Tuning a nanobody against a DUF7768 domain-containing protein

This site on a DUF7768 domain-containing protein poses a mixed chemical problem. Its helices expose methionine, isoleucine and aromatic side chains right beside arginine, lysine, glutamine and histidine, so a binder has to cover greasy surface without leaving polar groups buried and unpaired. Every structure and binding effect described here is a computational prediction, not a measurement.

Target sequence: MKPVIIESPFKASSKYSEEAHVEYAQRCMHDALLRGEAPYASHLLYTQPNVLDDSVPEERKLGIEAGFAWKHQAGVLTVFYTDCGWSQGMRMAHTYCIANNLPYEIRSLHA

Starting nanobody: QVQLVESGGGLVQPGGSLRLSCAASGRLFDDDIMNWVRQPPGKGLEWVSGIDDDLGLKVYADSVEGRFTIIRDNDKKMVYLQMTSLKTEDTAVYYCAKDSGDEDEPSNLELSEGQGTQVTVSS

Numbering runs sequentially along each chain rather than following an antibody scheme. At the start, binder I33 sits against target Q88, R91 and M92, binder W47 covers target T95, Y96 and A99, and binder D99 pairs with target R91. All mutations are in the binder. Each variant is made from and compared with the reference, meaning the best design so far, and its mutations are kept only if it improves on that design.

The first variant combines D52I and D104N. D52 rests on target M92, and D104 forms a salt bridge with target K15. With this pair, the binder is predicted to hold the target about as firmly. I52 touches target Q88 as well as M92, but the K15 bridge goes, as does binder D53's hydrogen bond to Q88. The added packing may offset the lost polar contacts.

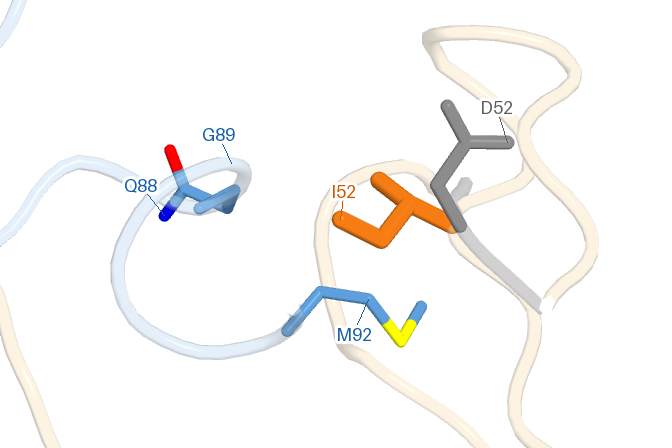
D52I beside target Q88, G89 and M92, with the old side chain gray, the new one orange and target residues blue. Throughout, dashed lines are the polar contacts of just the one model drawn; the text goes by what most predictions agree on, which may be fewer bonds.

Next come D53S and L55G. D53 hydrogen-bonds to target Q88, while L55 leans on target P57 and R60. With these, predicted binding comes out far stronger, and this becomes the reference. S53 keeps a bond to Q88 and adds one through its backbone, while G55 makes no lasting contact. Further away, binder P106 settles on target H94, and binder S107 gains backbone-mediated bonds with target H94 and T95. Removing the leucine may let the nanobody seat better, though neither mutation is tested alone.

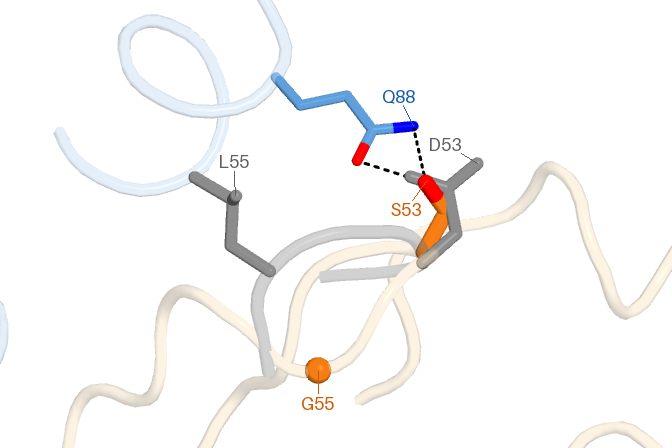
L55G and D53S with target Q88, the old binder overlaid on the new pose.

D52N and S107P alter an aspartate now resting on target Q88 and a serine that touches target R91 and hydrogen-bonds to H94 and T95. In the model, the pair leaves binding about as it is. N52 stays on Q88, P107 lies against target W86, R91 and H94, and the binder backbone at 105 and 106 bonds to R91. These contacts plausibly compensate for the serine's lost bonds.

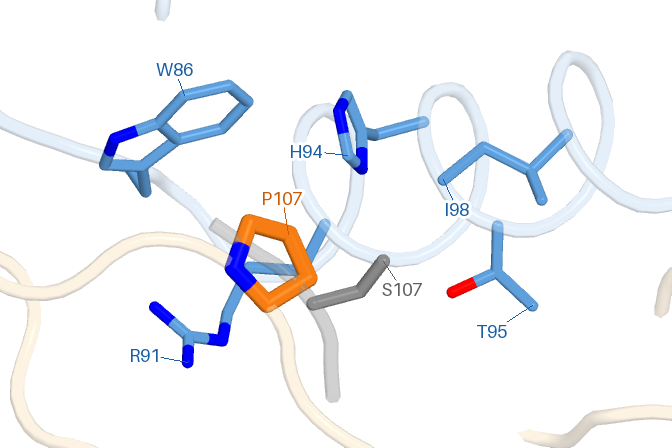
S107P among target W86, R91, H94 and T95.

E105V and P106V replace a glutamate that grazes target W86 and R91 and a proline lying on target W86 and H94. Here the prediction is that binding is down. V105 remains peripheral, V106 keeps only W86, and binder S107 loses its backbone-mediated bonds. Proline's rigid ring may help position this loop.

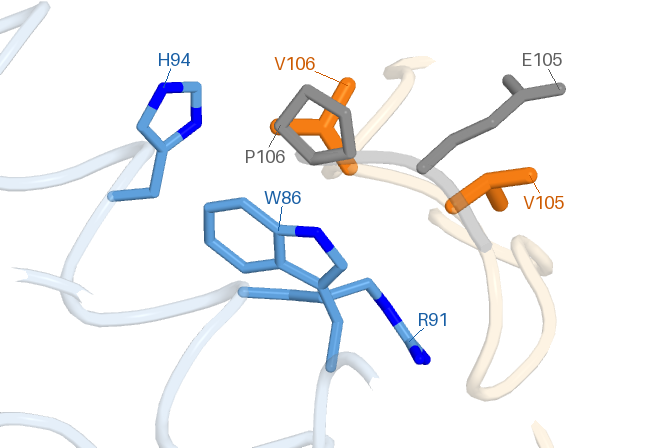
P106V and E105V near target W86, R91 and H94.

P106V also appears with S107Q, changing both the proline on target W86 and H94 and the serine bonded to target H94 and T95. The binder ends up binding worse in the prediction. V106 retains both partners, but Q107 finds no stable contact, perhaps because glutamine is too long for the serine's bonding geometry.

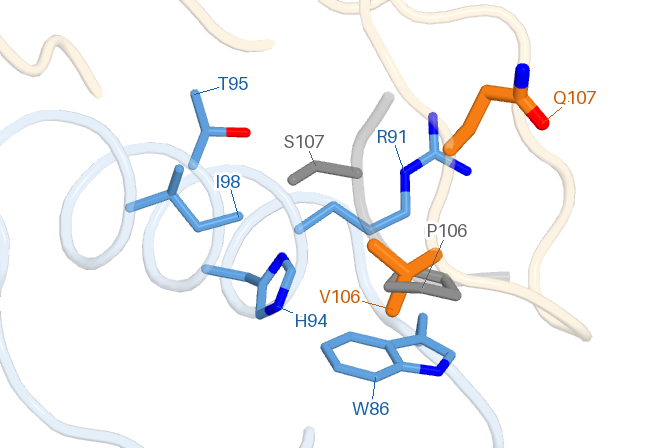
P106V and S107Q facing target W86, R91, H94 and T95.

P106Y and S107N replace the same two residues along target W86, H94 and T95. Computed affinity decreases relative to the reference. Y106 contacts target W86, R91 and H94 and hydrogen-bonds to the histidine, whereas N107 disengages. The tyrosine's gains apparently cannot cover what the proline and serine provide.

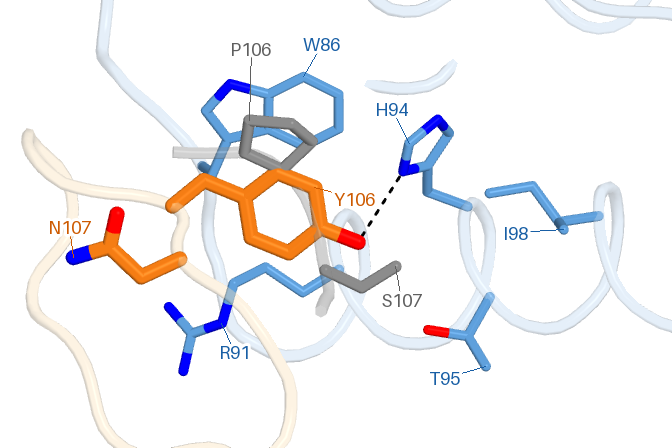
P106Y and S107N beside target W86, R91, H94 and T95.

L57D and G101D change a leucine on target I64 and M92 and a glycine whose backbone bonds to target R91. With both, the binder is expected to hold on about as firmly. D57 keeps its packing and forms salt bridges with target K11 and R60. D101 lets go of R91, but the backbones of binder S100 and E105 pick it up. The new bridges may only repay the cost of partly burying a charge.

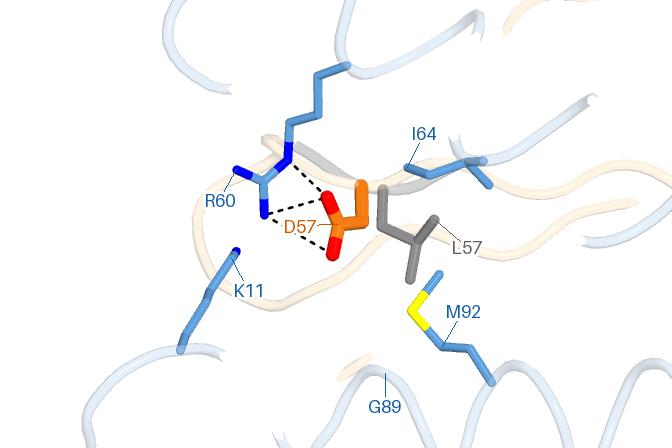
L57D among target K11, R60, I64 and M92.

K58T and L111P involve residues with no persistent target contact. Modelled binding comes out about equal to the reference. Neither replacement engages the target, which probably explains the indifference.

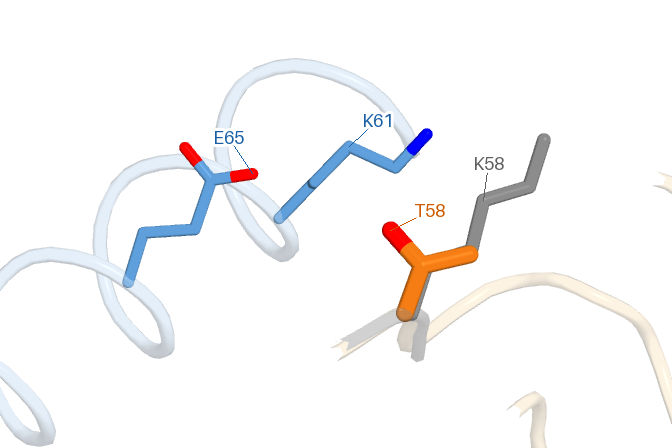
K58T with target K61 and E65.

D52Y and E103G act on the aspartate against target Q88 and a glutamate bonded backbone to backbone with target W86. Together they greatly weaken predicted binding. G103 keeps that bond and Y52 spreads over target Q88, G89 and M92, but binder D31 loses its bond to Q88, and binder S107 its bond to the target T95 backbone. The ring may displace the binder, or the glycine may loosen its loop.

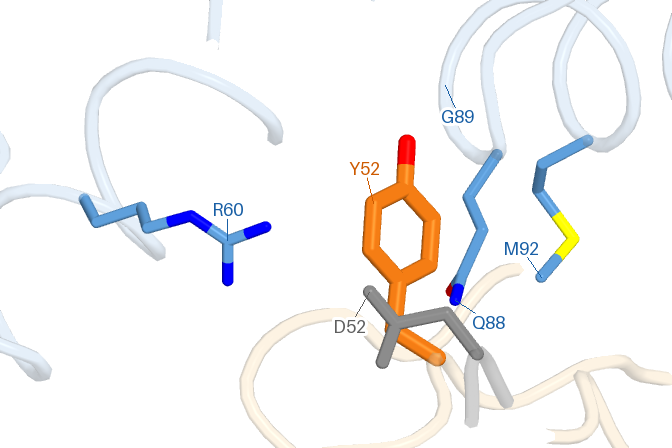
D52Y against target R60, Q88, G89 and M92.

I51F and S107E change an isoleucine that just brushes target M92 and the serine bonded to target H94 and T95. The computed call is that binding is sharply down. F51 has no stable contact, E107 only skims H94, and binder W47 shifts from target T95 to F68. Both the lost serine bonds and a wider repositioning could contribute.

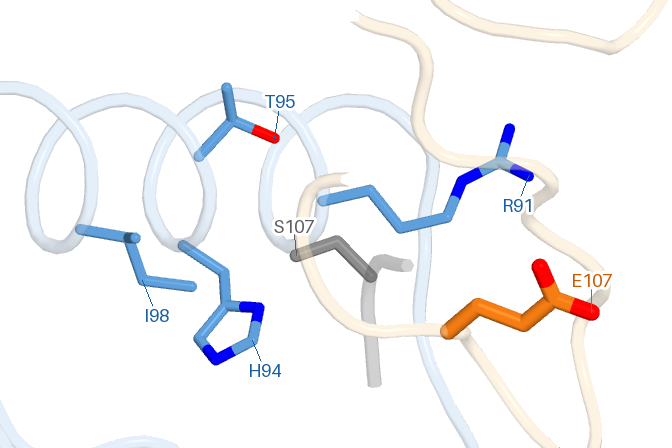
S107E near target R91, H94 and T95.

D31Y comes with S107D. D31 bonds through its backbone to target Q88, and S107 to target H94 and T95. The modelled binder ends up binding worse. Y31 keeps its backbone bond and D107 still bonds to both partners, but its backbone bond to H94 is gone and binder P106 leaves that histidine. Shielding a carboxylate from water may also cost more than shielding a hydroxyl.

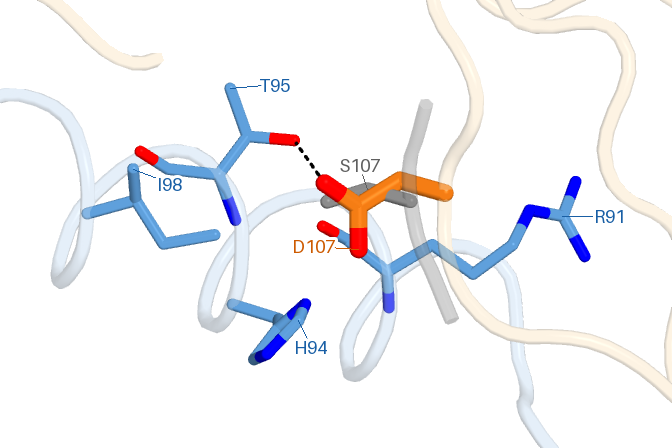
S107D beside target R91, H94 and T95.

G56E and P106M replace a glycine at the fringe of target R60 and I64 and the proline on target W86 and H94. Predicted affinity falls relative to the reference. E56 forms a salt bridge with R60 and M106 keeps the proline's partners, yet binder S107 loses its backbone-mediated bonds. This again suggests that proline contributes shape as well as packing.

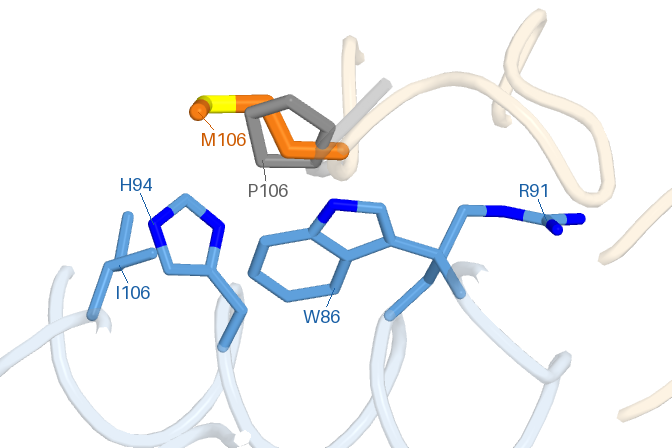
P106M with target W86, R91 and H94.

I33E and G56S change the isoleucine nestled against target Q88, R91 and M92 and the glycine near target R60. With these, the binder is predicted to hold the target far less firmly. E33 forms a salt bridge with R91 and S56 touches R60. A likely cost is placing a charge against the greasy M92, where one ion pair may not replace the water it sheds.

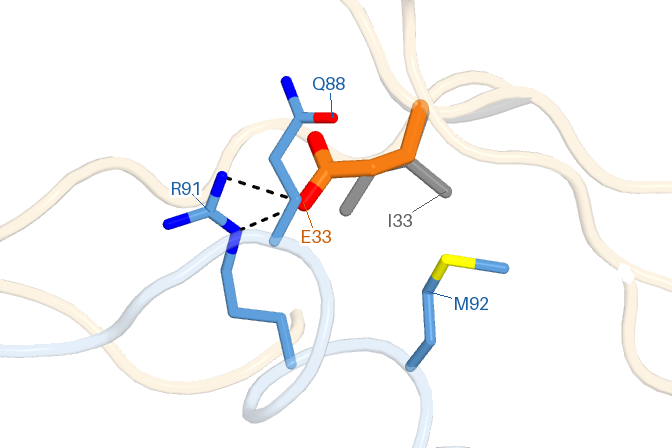
I33E against target Q88, R91 and M92.

D52L and E105D alter the aspartate on target Q88 and the glutamate grazing target W86 and R91. Computed binding comes out far weaker. L52 adds packing on target M92 and D105 stays marginal, so the contacts do not explain the drop.

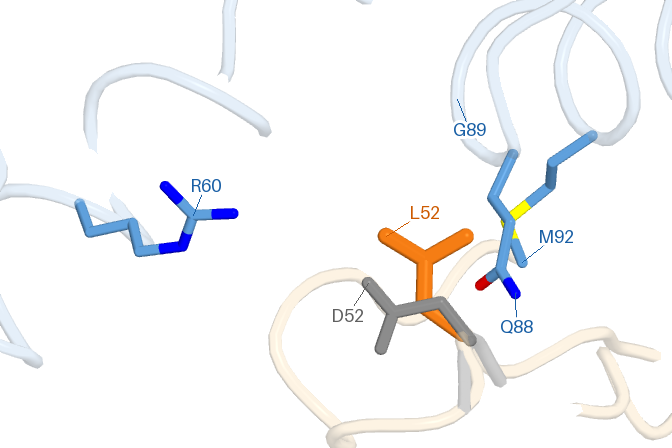
D52L near target R60, Q88, G89 and M92.

D31T and S107Y revisit the backbone contact with target Q88 and the serine's bonds to target H94 and T95. The pair weakens binding in the model. T31 preserves its bond, while Y107 merely rests on T95, so the missing hydrogen bonds are a plausible cause.

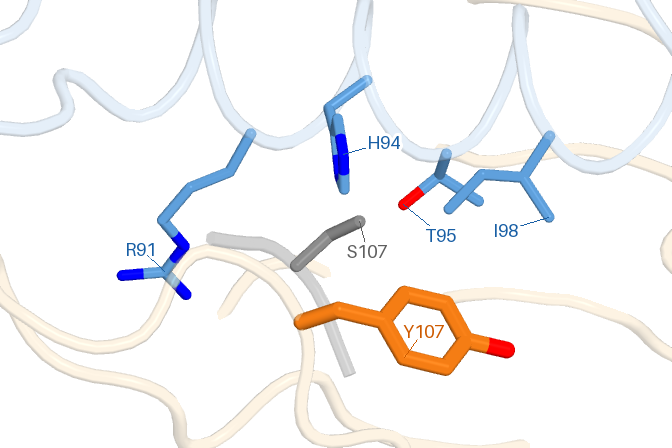
S107Y facing target R91, H94 and T95.

S107T and L109I change that same serine on target H94 and T95 and a leucine in glancing contact with T95. The prediction is that binding is down. I109 remains marginal. T107 bonds to T95 but no longer to H94, and binder P106 slips off the histidine. The extra methyl group may turn the hydroxyl away.

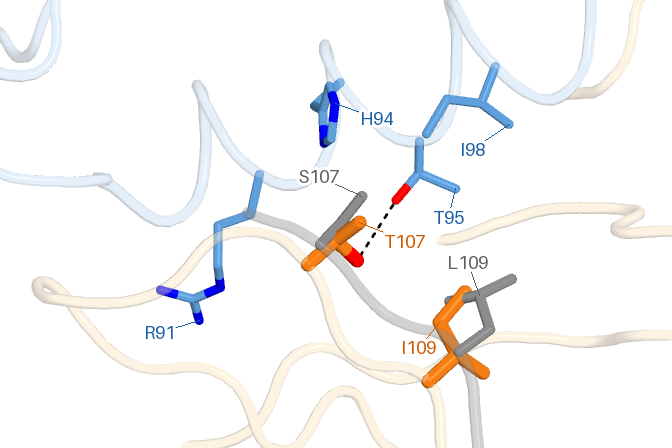
S107T and L109I beside target H94, T95 and I98.

I33L and E103D replace the isoleucine on target Q88, R91 and M92 and the glutamate whose backbone pairs with target W86. The binder ends up with worse predicted binding. Both new residues keep those contacts, though binder S107 loses its bond to the target T95 backbone. Leucine's different branching may matter, but the contacts say little.

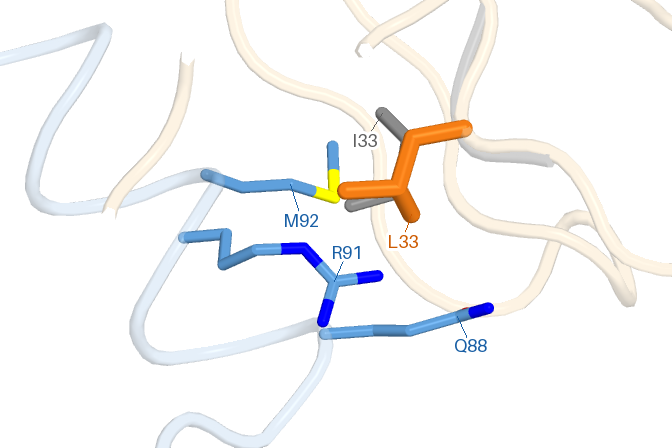
I33L among target Q88, R91 and M92.

D99G and S107D change the aspartate paired with target R91 and the serine bonded to target H94 and T95. Modelled affinity decreases relative to the reference. G99 hardly reaches R91, which pairs with binder D107 and D32 instead, and D107 makes no bonds to H94 or T95. The substitute salt bridges seem not to make up for the original arrangement.

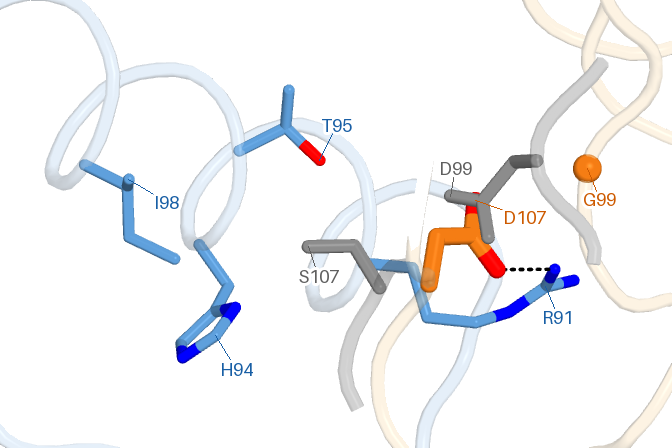
S107D and D99G near target R91, H94 and T95.

I33V and S53D shorten the isoleucine on target Q88, R91 and M92 and return the serine bonded to Q88 to aspartate. With these, the binder is predicted to hold the target more firmly, and this becomes the reference. V33 keeps the same partners, and D53 rests on Q88 and retains the backbone bond. Binder N35 reaches target T95, while binder W47 trades target T95 and A99 for F68 and a backbone bond to N100. The smaller valine may permit closer seating, though the two mutations are not separated.

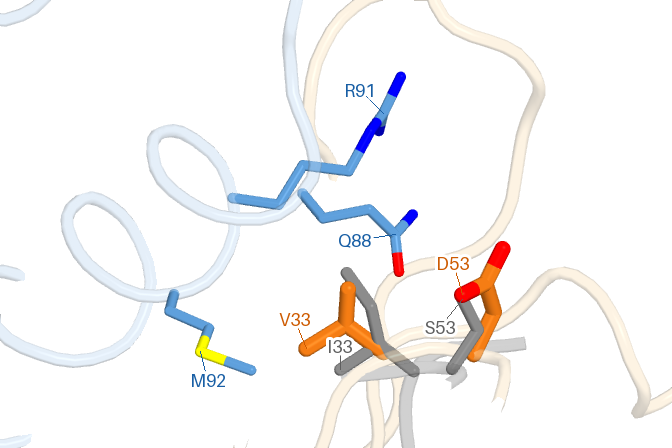
I33V and S53D against target Q88, R91 and M92.

That variant is the best overall, with a confidently modelled interface and far stronger predicted binding than the start. Because position 53 has reverted, it differs from the start only by I33V and L55G, so the overall gain does not need a serine there.

Final nanobody: QVQLVESGGGLVQPGGSLRLSCAASGRLFDDDVMNWVRQPPGKGLEWVSGIDDDGGLKVYADSVEGRFTIIRDNDKKMVYLQMTSLKTEDTAVYYCAKDSGDEDEPSNLELSEGQGTQVTVSS

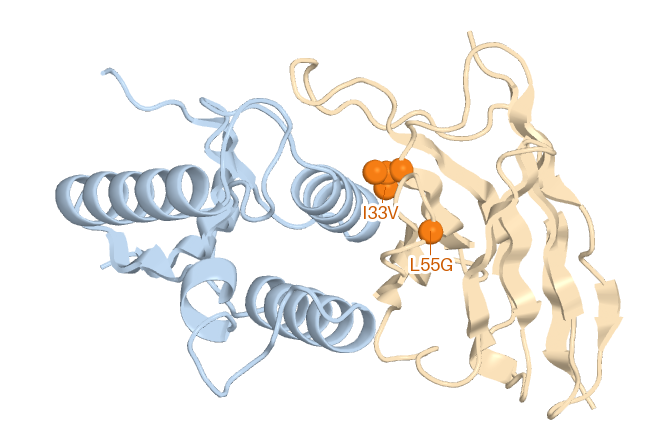
The final complex, with the target pale blue, the binder pale orange and side chains that differ from the start as orange spheres.

For this target, the predictions favor a compact, beta-branched hydrophobic residue at binder position 33 against target Q88, R91 and M92, together with glycine at binder 55. Around these, binder W47 lays its ring on target F68 and Y96, binder L57 and V59 cover target I64, and binder D99 offers a carboxylate to target R91. Binder 103 holds target W86 through its backbone. Near target H94, the favored binder residues are proline at 106 and a small hydrogen-bonding serine at 107, where proline is the only replacement seen in a variant that breaks even.

The predictions argue against glutamate or leucine at 33, replacing P106, and bulky or acidic residues at 107, where even threonine fares poorly. Tyrosine and leucine at 52 are also suspect, although isoleucine is tolerated in the starting background. All of these warnings come from paired mutations, but the pattern is consistent: an extra salt bridge or a bigger side chain is no guarantee of better predicted binding, and both mutations that survive make a side chain smaller.